Student: What is the target, and where does the binder sit?

Tutor: It is a bacterial DUF6036 domain-containing protein, possibly just one domain of it. A three-helix minibinder of 81 residues lies across a site of helices, loops and strands, mixing nonpolar patches with charged side chains.

Student: Here is the target sequence: MTRSELEHVIRAAGAIAEDREIVVIGSQAVLGQYPEAPKALLASMEADVFPRNHPERADLIDGAIGEGSRFHEQFGYYAQGVGESTATLPAGWRERLVRVKNPNTGGIEGLCLEVHDLAISKYVAGREKDLAFTAALARHGLTRMGTLLERAAQTTLAPALRKPVKARISRDFA

And the starting binder: DESNLSPEGRAEFDIIEALQEGGDPEHEQEREVKQLGRRAFNLYTKAKDAAGVNPKEAQWYLEKMIKTLEQLIEALKEAAQ

Co-folded model of the target and the binder:
């Protein structure tokens, strides 16, 4: 997904949910902080979003601009309405959100995960595709190991996940 | 009420709504059934991928899948009438 395409999703999601603030999580949130993010980070055509002030309206987003919608057929990209509980995030993530607001967002404000909080959500999830994404972040110099370890320490994790998450982070900087 | 959109946001809403309605009305029910089925399958896949990794994420997608299947059942009942 390109930065311009993400801006369109923000505009469309805000319009459908009737919410001026759209939180962006998942891989394409990287475009908030890095509009020219390396192509290796941009393979997904899905933007994972929820309305900040009306999180219960996430289903409206799926119906109108989700996978298989006419929006998706017309433009080639789409939104997935998600819940806040679908991502495990460090304390303070809300204060670090990266704002995206310009003429292309049509009065809607995108609130994208800061890249270290985004990376933590992927290290916690730990799927092959998630760790490929975090490795690409590290390889392109977009994350720092010290910051990731601090954010992981500020994340509520099941005890069984503490060592695996730390090892995943360390592996990307070996 | 408190969800007033800007003029640009209202225009975008109208464009998306028109895009959804721009298809053949006779195939609108068939399209809805197909979209709901595809969405339910995608939600199942997301829940399966989250299982054993993030129970709250898996539960969120399962609950949405169940809701989507309920909508699909209603759409199929309407198509049968």
């Amino acid at each position: 997904m390109t930065r311009s395409e993400l801006e369109h999703v923000i505009r469309a999601a805000g319009a459908i949910a009737e919410d001026r603030e759209i939180v962006v999580i998942g891989s394409q949130a990287v475009l908030g902080q890095y509009p020219e993010a390396p192509k290796a980070l941009l393979a997904s055509m899905e933007a994972d979003v929820f309305p900040r002030n009306h999180p219960e309206r996430a289903d409206l987003i799926d119906g109108a601009i989700g996978e298989g919608s006419r929006f998706h057929e017309q433009f080639g990209y789409y939104a997935q309405g998600v819940g806040e509980s679908t991502a495990t995030l460090p304390a303070g993530w809300r204060e670090r959100l990266v704002r995206v607001k310009n003429p292309n967002t049509g009065g809607i404000e995108g609130l994208c995960l800061e890249v270290h909080d985004l990376a933590i959500s992927k290290y916690v999830a730990g799927r092959e595709k998630d760790l490929a994404f975090t490795a690409a972040l590290a390889r392109h110099g977009l994350t720092r190991m010290g910051t990731l370890l601090e954010r992981a320490a500020q994340t509520t994790l099941a005890p069984a996940l503490r060592k695996p998450v730390k090892a995943r982070i360390s592996r990307d900087f070996a | 009420d408190e969800s007033n959109l800007s003029p640009e946001g209202r225009a975008e809403f109208d464009i998306i709504e028109a895009l959804q309605e721009g298809g053949d009305p006779e195939h609108e029910q068939e399209r809805e059934v197909k979209q709901l089925g595809r969405r339910a399958f995608n939600l199942y896949t997301k829940a399966k991928d989250a299982a054993g990794v993030n129970p709250k994420e898996a539960q969120w997608y399962l609950e949405k899948m169940i809701k989507t299947l309920e909508q699909l059942i209603e759409a199929l009942k309407e198509a049968a009438q």

Where do the outcomes come from?

Tutor: Both the structures and the outcomes judged from their interfaces are computed, not measured. Each trial mutates the best binder so far, called the reference, and is compared with it.

Student: The first trial is Q20N with K64R. Binder Q20 rests against target A64, and K64 forms a salt bridge with target D59. What happens?

Tutor: The pair comes out ahead in the prediction and is kept. N20 only grazes the target, while R64 retains the bridge. Binder N42 gains a hydrogen bond to target E67's backbone, so small adjustments elsewhere may contribute.

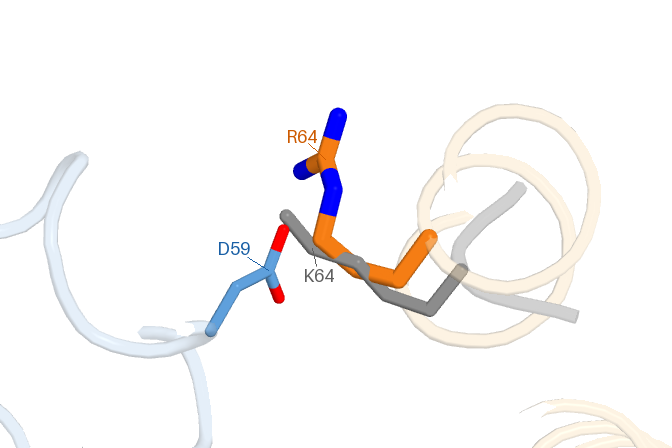
K64R beside target D59, with the old side chain gray, the new one orange and target residues blue. These views use one predicted model apiece and draw its polar contacts as dashes; only those that persist from model to model count as bonds in the text.

Student: What about I16T, R39K and A50S? Binder I16 nestles against target A12, I16 and I65, R39 pairs with target D62, and A50 skims target R127.

Tutor: The modelled interaction gets much weaker. K39 bridges to target D59 and S50 hydrogen-bonds to R127, but T16 has no steady partner. Those polar contacts probably cannot replace isoleucine's hydrophobic packing.

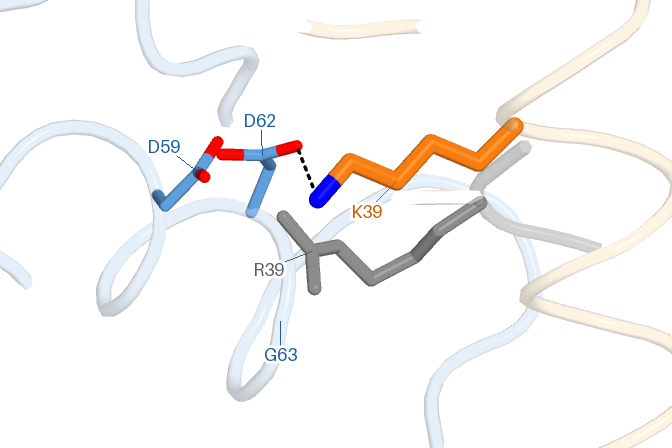
R39K with target D59, D62 and G63.

Student: Next are G22S, Q35F and W60F. G22 and Q35 hardly reach the target, while W60 covers target A58, G81, V82, G83 and T86.

Tutor: These come out ahead in the prediction and join the reference. F35 lies on target G63, G68 and S69, F60 keeps V82, G83 and T86, and S22 stays peripheral. Glycines leave backbone exposed, which plausibly suits F35's flat ring.

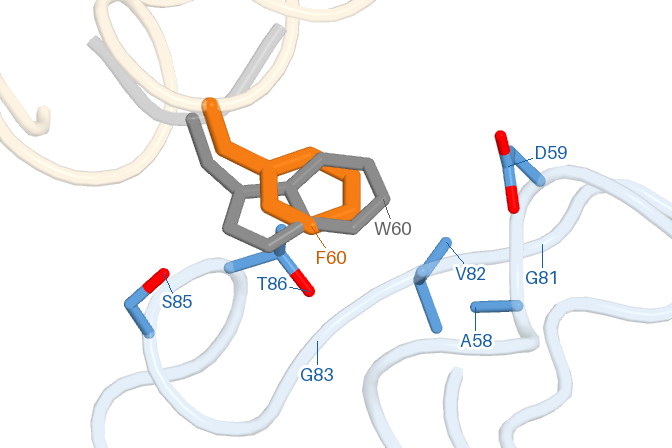
W60F among target A58, D59, G81, V82, G83, S85 and T86.

Student: And E2L, R31F and A51V? E2 brushes target E18 and R20, R31 sits against target R70, and A51 has no steady contact.

Tutor: The modelled interaction gets stronger, so all three carry forward. F31 meets target S69, R70 and E73, L2 contacts E18, and V51 stays clear. Replacing repulsion between arginines with aromatic packing probably helps, though that change is not isolated.

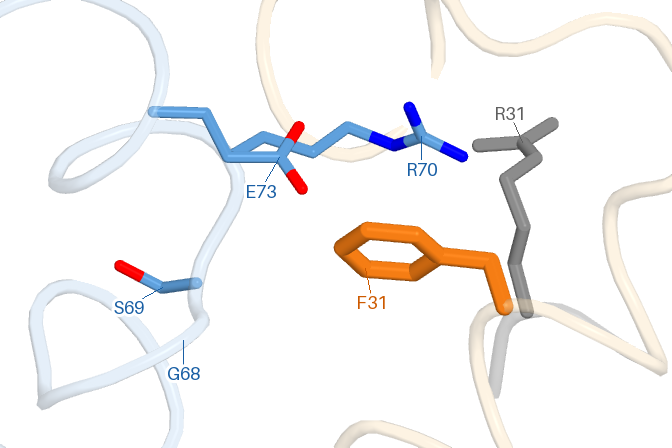
R31F with target G68, S69, R70 and E73.

Student: How about D1E, L2S and L19F? D1 and L2 hydrogen-bond through their backbones to target E18, and L19 leans on target R70 and F71.

Tutor: This variant comes out behind in the prediction. E1 loses its bond, S2 keeps its bond but loses leucine's packing, and F19 shifts to target Q74 and F75. Either the looser terminus or that shift could be responsible.

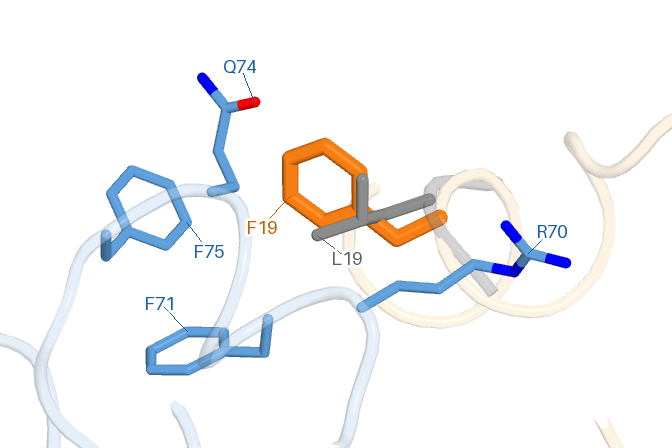
L19F with target R70, F71, Q74 and F75.

Student: Then F13Y, E28Q and F60M. F13 touches target A15, E28 pairs with target R70, and F60 spans target V82, G83 and T86.

Tutor: The prediction puts it far behind. Y13 still touches A15, but Q28 loses the salt bridge and M60 reaches only V82. Flexible methionine may cover this surface less well than a ring.

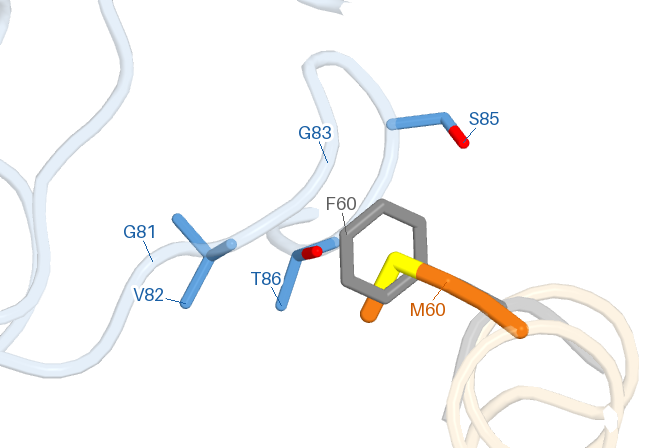
F60M with target G81, V82, G83, S85 and T86.

Student: What of F31L, F35I and D49N? The two rings lie around target S69, and D49 contacts target R127.

Tutor: It comes out far behind, with no reliable predicted placement of the binder. Losing both flat rings may matter, but there are no trustworthy contacts to explain it.

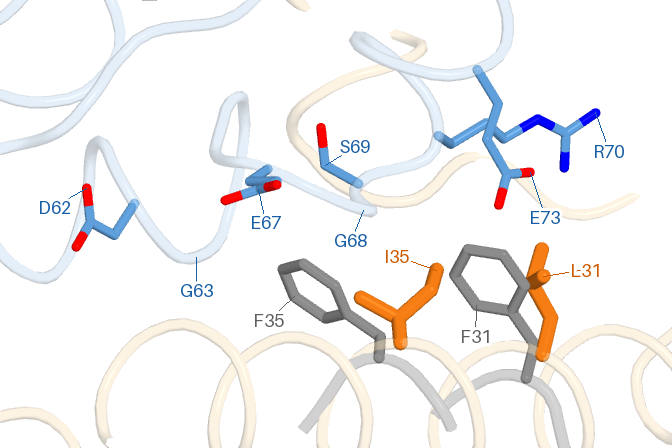
F35I and F31L with target D62, G63, E67, G68, S69, R70 and E73.

Student: Now S6R, G23R and F31A. S6 hydrogen-bonds to target G106's backbone, G23 grazes target R70, and F31 covers target S69, R70 and E73.

Tutor: Here the modelled interaction gets weaker. R6 trades the bond for contact with target G107, R23 finds no partner, and A31 scarcely reaches R70. Binder L19 also loses its packing, suggesting the whole patch loosens.

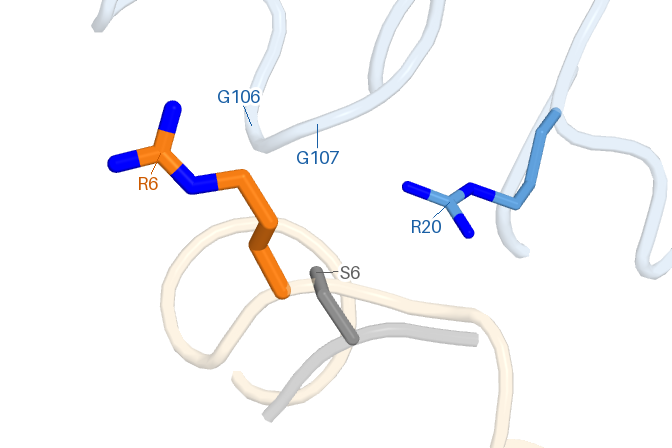
S6R with target R20, G106 and G107.

Student: What do E8I, F60Y and R64K do? E8 touches target G106, F60 sits over the target's V82 loop, and R64 engages target D59, D62 and G81.

Tutor: They come out far behind in the prediction. Yet all three keep their partners, and Y60 adds a hydrogen bond to target G83's backbone. Binder L5 slips off target E18, but the contacts hardly explain so large a drop.

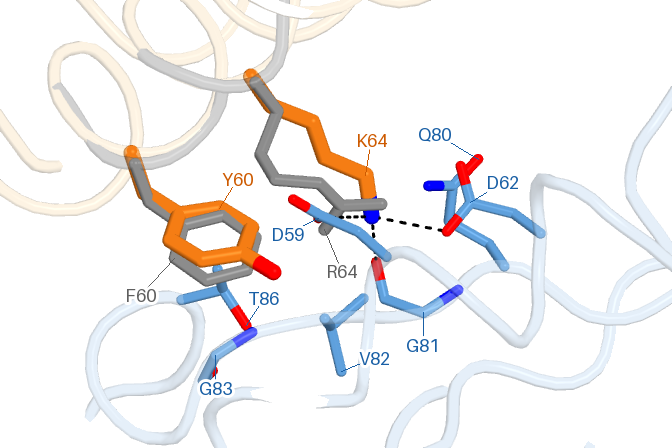
F60Y and R64K with target D59, D62, Q80, G81, V82, G83 and T86.

Student: And L5M with R64E? L5 rests on target A15 and E18, while R64 bridges to target D62 beside D59.

Tutor: The modelled interaction gets much weaker, and the binder's position becomes uncertain. Glutamate facing two aspartates would probably be repelled, although L5M may contribute.

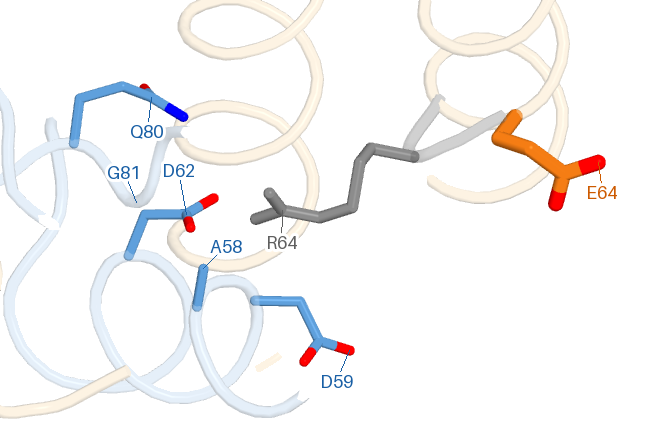
R64E laid onto the reference's pose, with target A58, D59, D62, Q80 and G81.

Student: Next come F31V, E57R and F60M. F31 lies against target R70, E57 pairs with target R127, and both E57 and F60 touch target T86.

Tutor: This set falls far behind in the prediction, again without a dependable placement. Removing two rings and reversing a paired charge are plausible causes that cannot be separated.

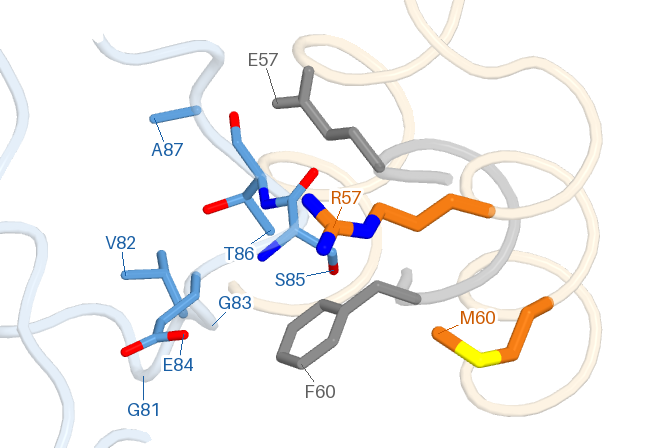
E57R and F60M laid onto the reference's pose, with target G81 through A87.

Student: How do I15R, H27E and E28N fare? I15 and H27 have no steady contacts, and E28 forms a salt bridge with target R70.

Tutor: They come out ahead in the prediction and give the new reference. N28 and binder S22 hydrogen-bond to R70, and E27 lightly brushes it. That arrangement may outweigh placing R15 near the like charge of target R11.

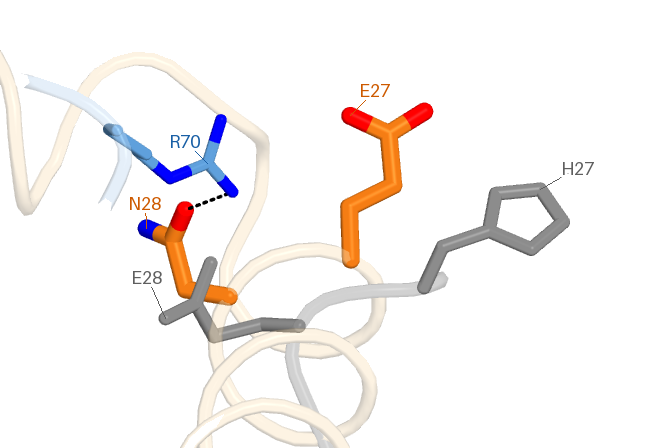
E28N and H27E beside target R70.

Student: Consider E12I, K46E and F60Y. E12 bonds to target H8 and R11, K46 pairs with target E46, and F60 covers the target's V82 loop.

Tutor: The modelled interaction gets far weaker. I12 keeps some packing but neither polar bond, the binder's new E46 loses contact, and Y60 again bonds to target G83. Breaking two salt bridges is a likely cost.

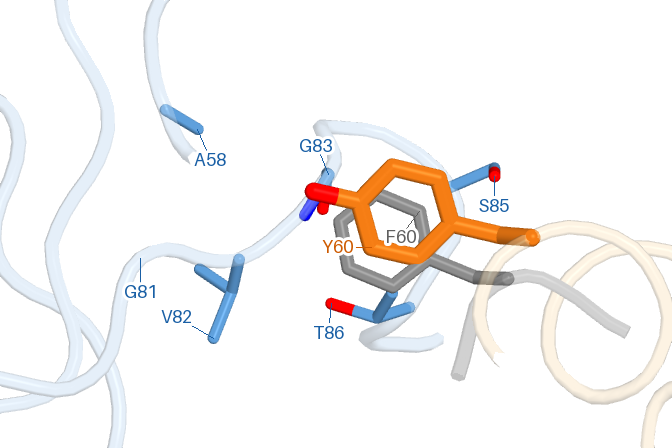
F60Y with target A58, G81, V82, G83, S85 and T86.

Student: What about S6M, F31Y and K56E? S6 bonds to target G106, F31 meets target S69, R70 and E73, and K56 skims target S85.

Tutor: The prediction is about level, so the reference stays. Y31 keeps S69 and R70 and bonds to R70's backbone, M6 loses serine's bond, and E56 remains marginal. Gains and losses may cancel.

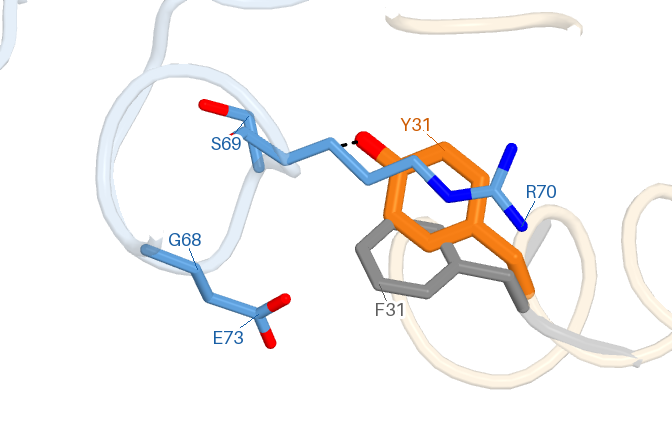
F31Y with target G68, S69, R70 and E73.

Student: And E12A with F31W? E12 holds target H8 and R11, while F31 has those same partners.

Tutor: That pair comes out far behind in the prediction. Binder A12 touches only target F75, W31 loses target E73, and binder N4, S6 and E8 lose contacts too. E12 may anchor that end of the binder, though tryptophan's bulk could also matter.

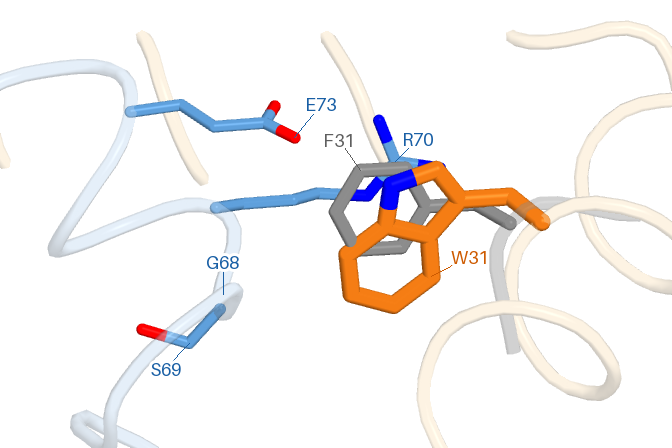
F31W with target G68, S69, R70 and E73.

Student: Then N28E, F35R and F60Y. N28 bonds to target R70, F35 lies on target G63, G68 and S69, and F60 covers the target's V82 loop.

Tutor: A much weaker modelled interaction results. E28 does not recover its earlier bridge, and R35 loses S69, which may loosen that region. Y60 adds hydrogen bonds to the loop's backbone, but these evidently cannot rescue the combination.

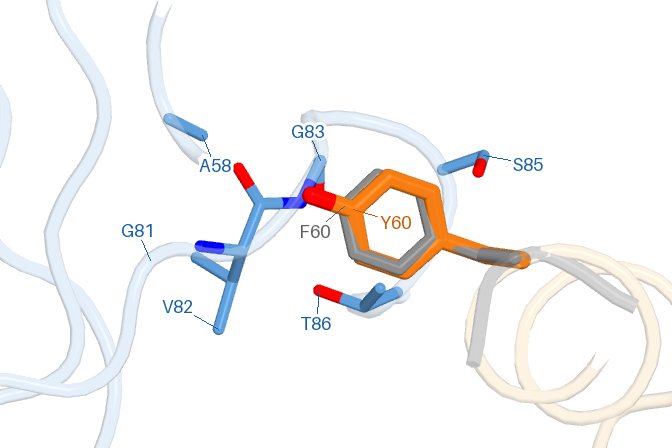
F60Y amid target A58, G81, V82, G83, S85 and T86.

Student: What happens with E57L and K67E? E57 touches target T86, and K67 pairs with target D59.

Tutor: In the prediction they land far behind. L57 still touches T86, but binder E67 now sets a negative charge beside D59. Turning attraction into repulsion seems the likelier cause.

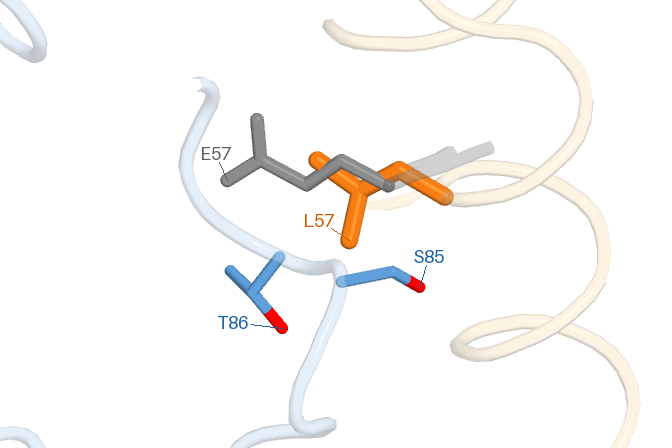
E57L with target S85 and T86.

Student: How about N4K, L19W and K46G? N4's backbone bonds to target R20, L19 rests on target R70 and F71, and K46 contacts target E46 and Q80.

Tutor: The modelled interaction gets much weaker. K4 only grazes R20, W19 leaves R70 for target Q74 and F75 while keeping F71, and G46 loses both partners. The missing salt bridge probably matters, perhaps alongside the bulkier ring.

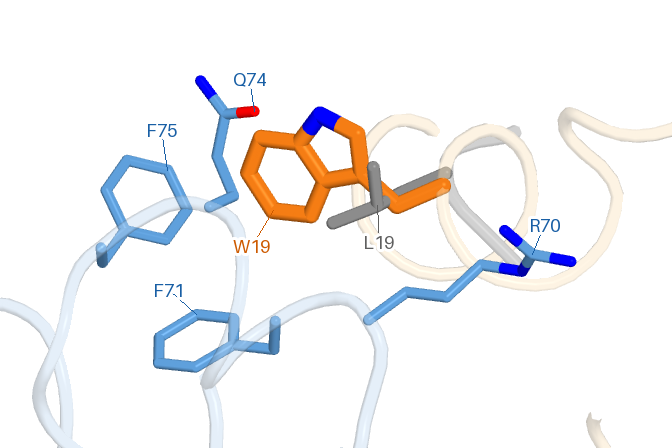
L19W with target R70, F71, Q74 and F75.

Student: Which design is best overall?

Tutor: The reference carrying E2L, I15R, Q20N, G22S, H27E, E28N, R31F, Q35F, A51V, W60F and K64R. It comes out far ahead of the start, with a confidently predicted interface.

Its sequence is: DLSNLSPEGRAEFDRIEALNESGDPEENQEFEVKFLGRRAFNLYTKAKDAVGVNPKEAQFYLERMIKTLEQLIEALKEAAQ

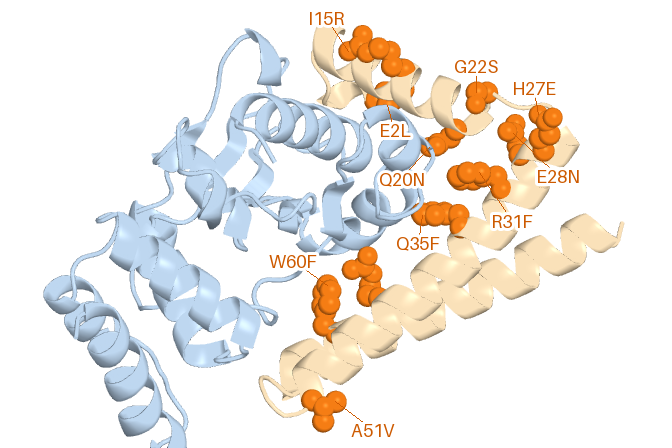
The whole final complex, with the target pale blue, the binder pale orange and side chains that differ from the start as orange spheres.

Student: So what does this target want from a binder?

Tutor: Because the mutations come in groups, individual preferences are inferences. The predictions favor hydrophobic I16 and L19 on the binder's first helix, and phenylalanines at binder positions 31, 35 and 60, lying against target R70, the glycines G63 and G68, and the V82 loop respectively. Tyrosine appears tolerated at 31.

Around that packing, they favor complementary charges: binder E12 against target R11, K46 against target E46, and R39, R64 and K67 against the target's acidic D59 and D62. Small polar side chains at binder positions 22 and 28 offer hydrogen bonds to target R70.

They disfavor designs that remove or reverse those charges, put threonine at 16, enlarge L19 or give up the rings. Every variant with tyrosine at 60 also falls far behind, so an added hydrogen bond alone does not promise stronger predicted binding.